The target is urease subunit gamma, with the sequence: MHLMPREQEKLMIVVAADLARRRQARGLKLNFPESVAIISYELIEGARDGRTVADLMSYGTTLLTRDDVMEGVPEMIHDVQIEATFPDGTKLVTVHDPIR

The starting binder is a nanobody, numbered sequentially along its chain: EVQLVESGGGLVQPGGSLRLSCAASGRTFSTYSMAWYRQAPGKGRELVAGITTDGGTNYADSVKGRFTISRDNAKNTLYLQMNSLRPEDTAVYYCAAENMIRFGLAYVLLPGGTYWGQGTLVTVSS

Backbone model:
């Protein structure tokens, strides 16, 4: 199976997010890369589901709370930006201060 | 510390083109992700386009296909080529140097400050 580079990056995000969710279920606080992976994954899937950019920008702030992550992580992530594929094209989604 | 000075703004007719420049001085330009933001009257500042240290680019949906961001690290200069301008592109355009890293398909803005230029006005009007 041959995947385009962008498809390979999507699969890596899916795997990273799945691993992060499994660690969360074991009671671990998420680190920086785990937190970014979950946020990125949900934005990619939301775009594929046809949610609007505006909806995803709001949704992205609901995914993780300060209690879900290691100390310092919320302050390390000011914005997460991702180019996501929507049914009507590729669009930029920016989530400000995603971990609240 | 980085100092940023924008130029190239002005009045242009709808459908016209402008090229904005941002000259950087101070610390090494090549180590920053760079971006153009804009702010229309009564609105917040919004990202227009970004370019990472390795040349990766991203664009706001409203400008994709019309605007091109580029950088010349030898000249410490960031550019924004704006084509097919519309009245809604009227804004003050700001150059920014950002502490940003790439995470696969995602880009993450980190703490450590964003350095801003003073802005250049672009007016698109008949």
């Amino acid at each position: 199976m041959h995947l385009m580079p962008r498809e390979q990056e999507k699969l890596m995000i899916v795997v990273a997010a799945d691993l992060a969710r499994r660690r969360q279920a074991r009671g671990l606080k998420l680190n920086f890369p785990e937190s970014v992976a979950i946020i990125s994954y949900e934005l990619i899937e939301g775009a594929r589901d046809g949610r609007t950019v505006a909806d995803l920008m709001s949704y992205g702030t609901t995914l993780l709370t300060r209690d879900d992550v290691m100390e310092g992580v919320p302050e390390m992530i000011h914005d997460v930006q991702i180019e996501a594929t929507f049914p009507d094209g590729t669009k930029l989604v920016t989530v400000h201060d995603p971990i609240r | 510390e980085v100092q940023l000075v924008e130029s190239g703004g002005g009045l242009v007719q709808p459908g016209g083109s402008l090229r904005l420049s941002c000259a950087a001085s101070g610390r090494t330009f090549s180590t920053y992700s760079m971006a153009w933001y804009r702010q229309a009257p009564g609105k917040g500042r919004e990202l227009v386009a970004g370019i990472t240290t390795d040349g990766g680019t991203n664009y706001a949906d409203s400008v994709k296909g019309r605007f091109t961001i580029s950088r010349d690290n030898a000249k410490n200069t960031l550019y924004l080529q704006m084509n097919s301008l519309r009245p809604e592109d009227t804004a003050v355009y700001y150059c920014a140097a950002e502490n940003m890293i790439r995470f696969g398909l995602a880009y993450v803005l980190l703490p450590g400050g964003t350095y801003w230029g003073q802005g250049t006005l672009v007016t698109v009007s008949s």

Every structure and every effect on binding described here is a computational prediction, not a measurement.

With G104V+L109I, the binder's predicted hold on the target is about the same. Both mutations sit in the CDR3 loop. V104 reaches the target's E9, M12 and I13, where glycine only grazed E9. I109 keeps the backbone hydrogen bonds to target H78 and D79 but stops packing against H78. A gain and a loss may be cancelling, and the starting design remains the parent sequence.

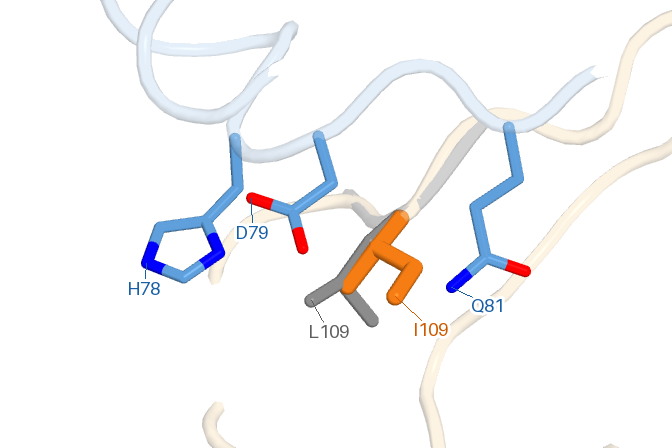
L109I beside target H78, D79 and Q81, with the old side chain in gray, the new one in orange and target residues in blue. Dashes in these pictures mark polar contacts in a single prediction; some don't hold up in repeat predictions, and the text doesn't count them.

Consider P111S, which is predicted to worsen binding. This CDR3 proline rests against the target's E75, M76 and H78, while the serine variant cannot be placed reliably. The ring may supply both contact surface and stiffness, and it stays.

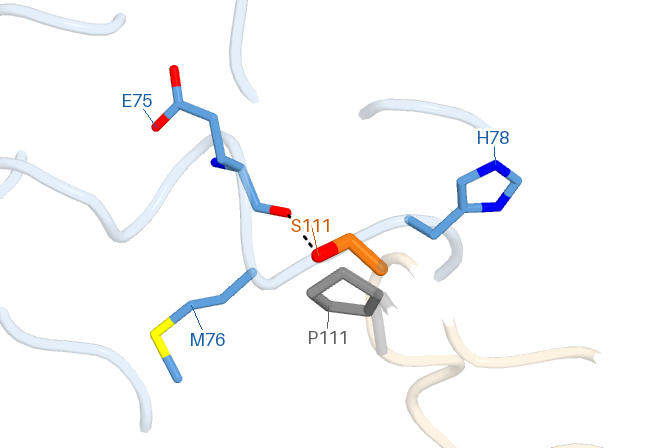
P111S near target E75, M76 and H78.

In silico, the G104Y variant's affinity improves over the parent sequence. Tyrosine lies against the target's helical residues E9, M12 and I13, probably covering nonpolar surface that glycine left open. The binder's framework loses contacts with target T90 and K91, apparently an affordable price. Y104 is carried forward.

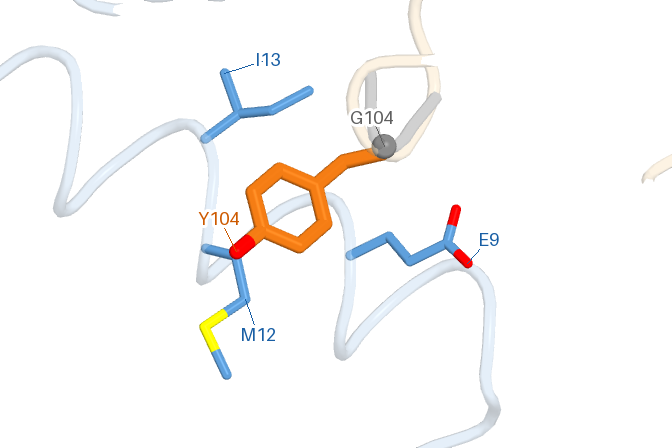
G104Y with target E9, M12 and I13.

Next comes G56I+M100Y+L105A, whose modelled binding is stronger than the parent's. In CDR2, I56 meets target E83 and L92, where glycine had no lasting contact. In CDR3, M100 only brushed target Q81, whereas Y100 packs against Q81 and D79 and hydrogen-bonds to the latter. A105 keeps target E9 and K10 but gives up R6, I13 and I82. This step cannot divide the credit, and all three mutations join the parent sequence.

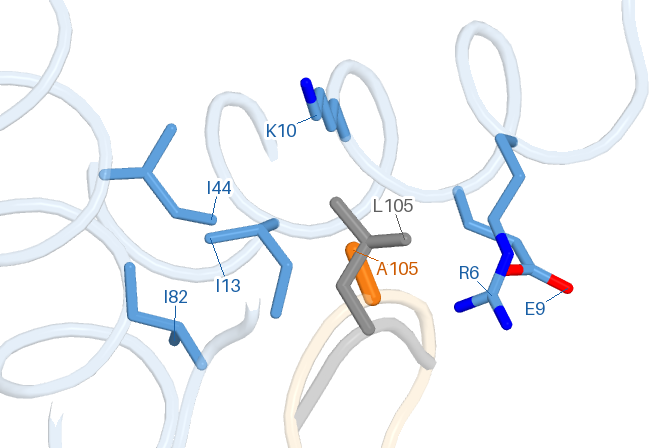
L105A among target R6, E9, K10, I13, I44 and I82.

For T52N+D54R, binding is expected to improve. The binder's D54 had put a negative charge near the target's E83, and arginine turns that likely repulsion into a salt bridge. N52 adds a hydrogen bond to the same glutamate while keeping threonine's contact with target L92. Both CDR2 changes suit an acidic partner, and they are kept together.

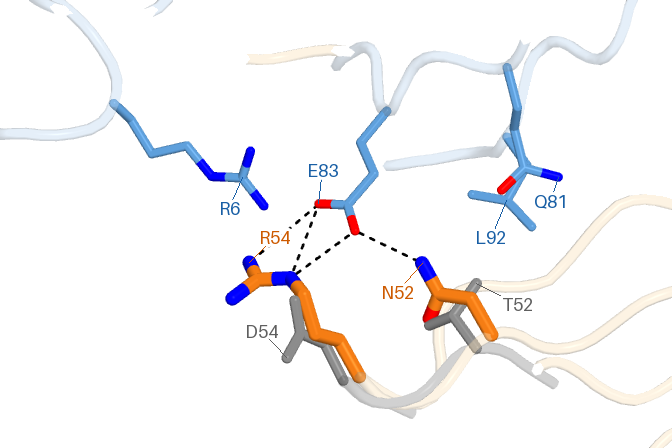
T52N+D54R with target R6, Q81, E83 and L92.

With N58F, the computed hold on the target tightens. Asparagine at this CDR2 position touched only target L92, while phenylalanine also reaches V53 and M57. An aromatic ring plausibly buries this greasy patch better than a polar amide, and F58 enters the parent sequence.

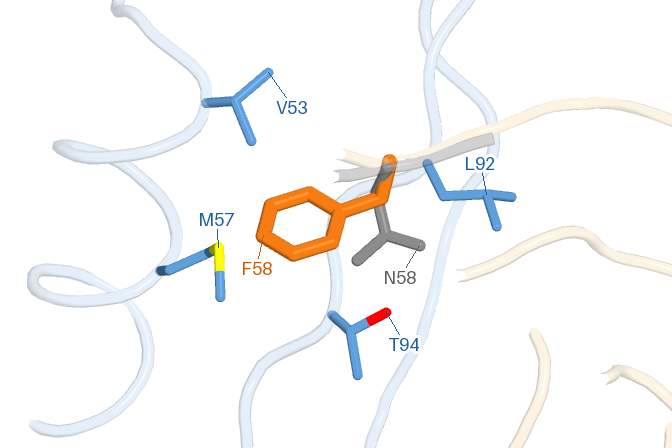
N58F beside target V53, M57, L92 and T94.

Now take P111G, which worsens predicted binding. Glycine trades proline's packing against target M76 for a backbone hydrogen bond, and binder Y100 gains a hydrogen bond to target Q81. As with serine, losing the rigid ring may be what matters, even with new bonds on offer. Proline is retained.

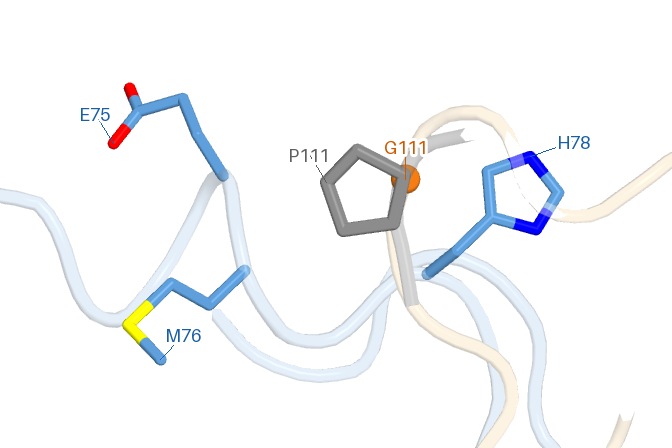
P111G near target E75, M76 and H78.

The computed affinity of Y100W+Y107S falls far below the parent's. W100 lies along target D79, V80 and Q81 but lacks tyrosine's hydrogen bond to D79. S107, also in CDR3, keeps its backbone bond to target Q81 but loses the packing there and the hydrogen bond to target R6. CDR2 contacts with target L92 and V53 slip too. Either mutation could be responsible, and neither is kept.

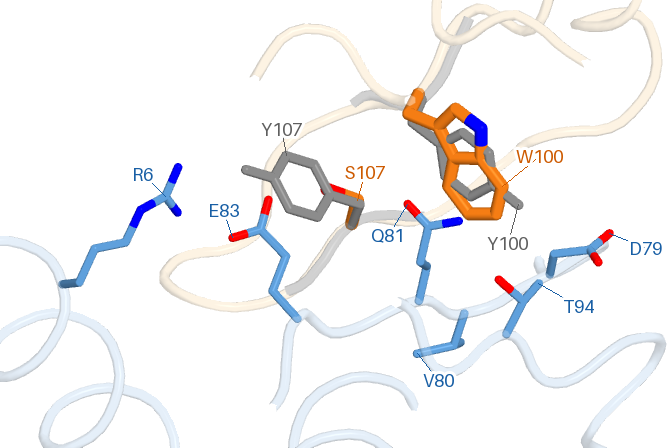
Y100W+Y107S with target R6, D79, V80, Q81, E83 and T94.

This step tests I51D, and its predicted binding is weaker than the parent's. I51 in CDR2 only skims target L92, and aspartate makes no stable contact. However, binder T57 loses its backbone bond to L92 and binder F58 leaves target V53, suggesting that isoleucine supports the loop's shape. I51 stays.

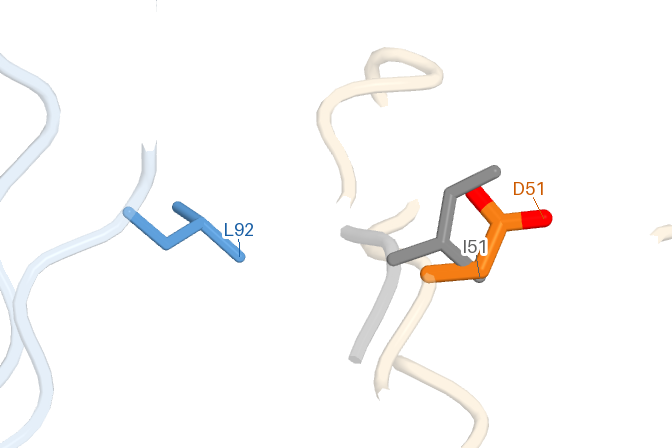
I51D with target L92.

For Y104W+Y107K, modelled binding deteriorates sharply. W104 keeps tyrosine's target contacts and adds A16. K107 still packs against target Q81 and bonds to its backbone, but loses the hydrogen bond to target R6, a neighbor that a positive lysine is unlikely to suit. The pair is discarded.

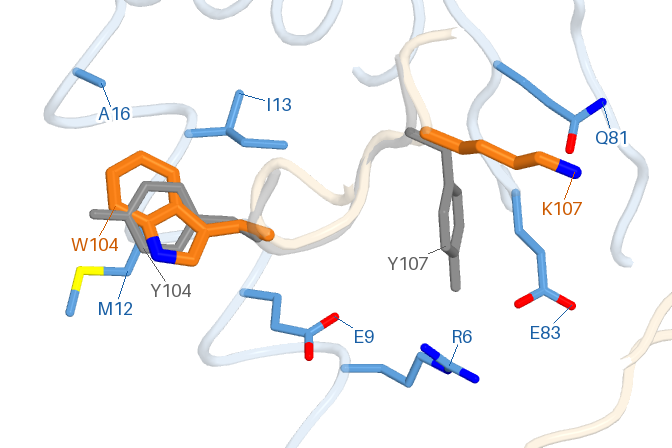
Y104W+Y107K with target R6, E9, M12, I13, A16, Q81 and E83.

With Y107K alone, the predicted hold loosens greatly. Tyrosine had linked target R6 and Q81, and the lysine variant yields no trustworthy arrangement to inspect. This mutation could account for the previous step's decline, leaving the effect of W104 unknown. The parent keeps Y107.

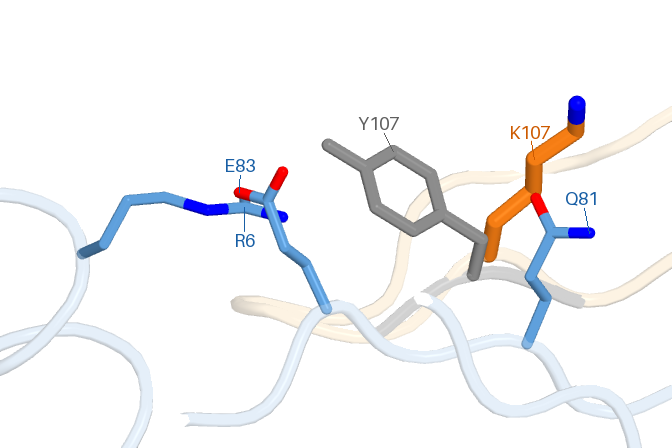
Y107K near target R6, Q81 and E83.

Consider V108W, which makes computed binding much worse. This CDR3 valine nestles against target F32 and V36. Tryptophan is probably too large for the space, though the variant's placement is too uncertain to confirm a clash. Valine remains.

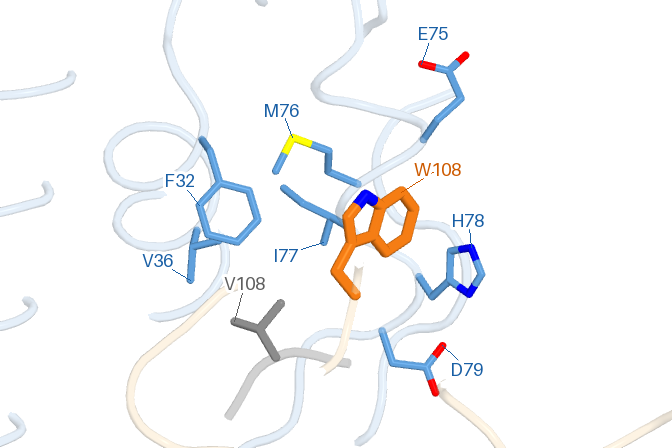
V108W laid onto the parent's pose, among target F32, V36 and E75 through D79.

In silico, affinity declines with I56G. Isoleucine now touches target E83, T90, K91 and L92, while the restored glycine only grazes T90 and L92, and binder R54 stops packing against E83. This reversal isolates one part of the earlier triple mutation and indicates that I56 contributes in its own right, so it stays.

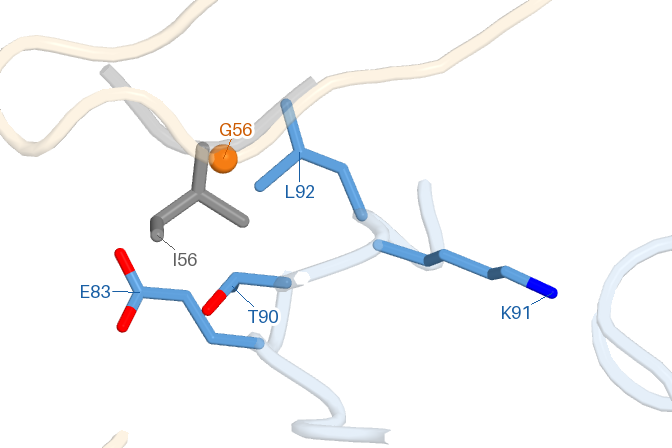
I56G beside target E83, T90, K91 and L92.

Next is N52F+L110T, whose predicted binding is far weaker than the parent's. F52 touches target Q81 and L92 but cannot make asparagine's hydrogen bond to E83, and binder R54 and I56 lose packing as well. In CDR3, T110 contacts target F32 as leucine did. The contacts point toward position 52, but neither mutation is tested alone, and both are dropped.

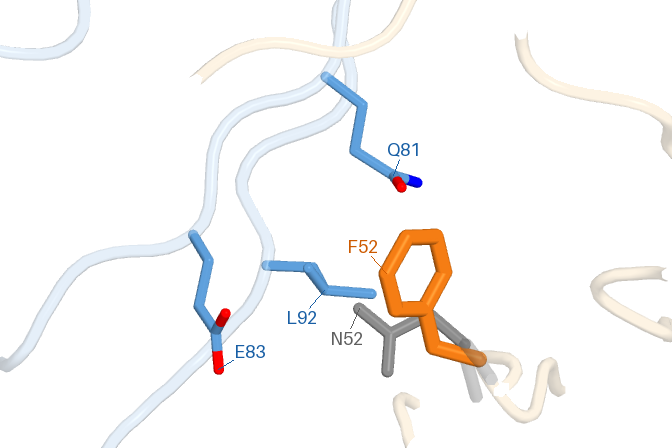
N52F with target Q81, E83 and L92.

For L109F, binding is expected to deteriorate steeply. The backbone bonds to target H78 and D79 survive, but the side chain's packing shifts from H78 to Q81, and binder Y100 loses its grip on D79 and Q81. The larger ring seems to displace that tyrosine, and new contacts between binder Y107 and target E83 do not compensate. L109 is retained.

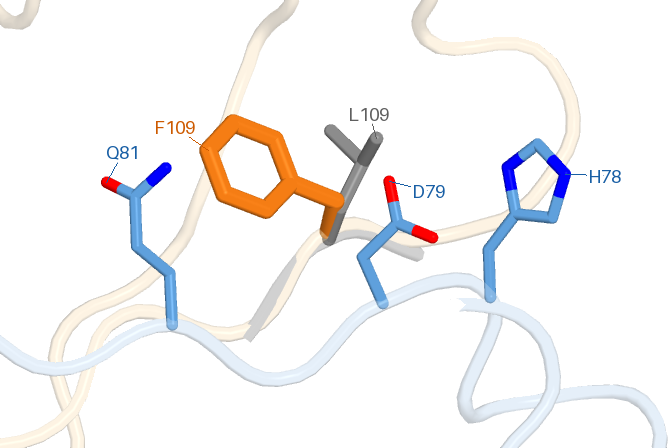
L109F beside target H78, D79 and Q81.

With T31I, the modelled hold is essentially unchanged. Neither side chain at this CDR1 position makes lasting contact with the target, and the parent sequence stands.

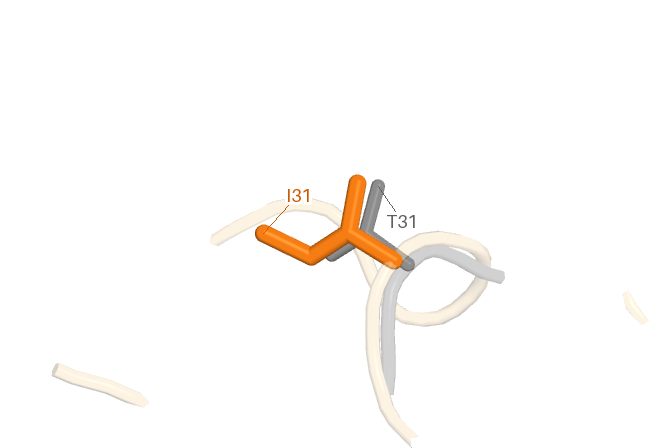
T31I, with no target residue close enough to draw.

The best design carries T52N+D54R+G56I+N58F+M100Y+G104Y+L105A and is predicted to bind far better than the start, with a confidently modelled interface. Its sequence is: EVQLVESGGGLVQPGGSLRLSCAASGRTFSTYSMAWYRQAPGKGRELVAGINTRGITFYADSVKGRFTISRDNAKNTLYLQMNSLRPEDTAVYYCAAENYIRFYAAYVLLPGGTYWGQGTLVTVSS

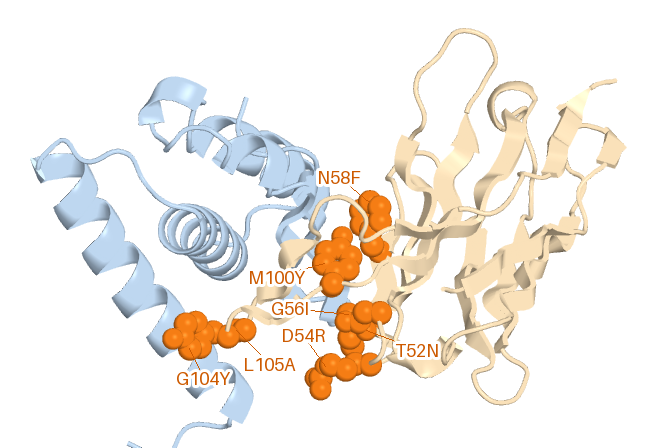
The whole final complex, with the target in pale blue, the binder in pale orange and the mutated side chains as orange spheres.

The predictions favor a binder that pairs its backbone with the target's strands, through 107 and 109 in CDR3 and 57 in CDR2, and then covers the surface around them. In CDR2, they favor a hydrogen-bond donor at 52 together with a positive charge at 54, both facing target E83. Hydrophobic bulk suits 56 and 58, around target L92, with I51 as a likely support.

In CDR3, they favor an aromatic ring at 104 against target M12 and I13, and tyrosines at 100 and 107 that both pack and hydrogen-bond, reaching target D79 and R6 respectively. Compact valine at 108, leucine at 109 and proline at 111 are worth preserving.

The changes to avoid are large rings at 108 or 109, lysine at 107, aspartate at 51, glycine at 56 and serine or glycine at 111. Added bulk appears to help where it covers open target surface, and to hurt where it crowds a space that is already filled.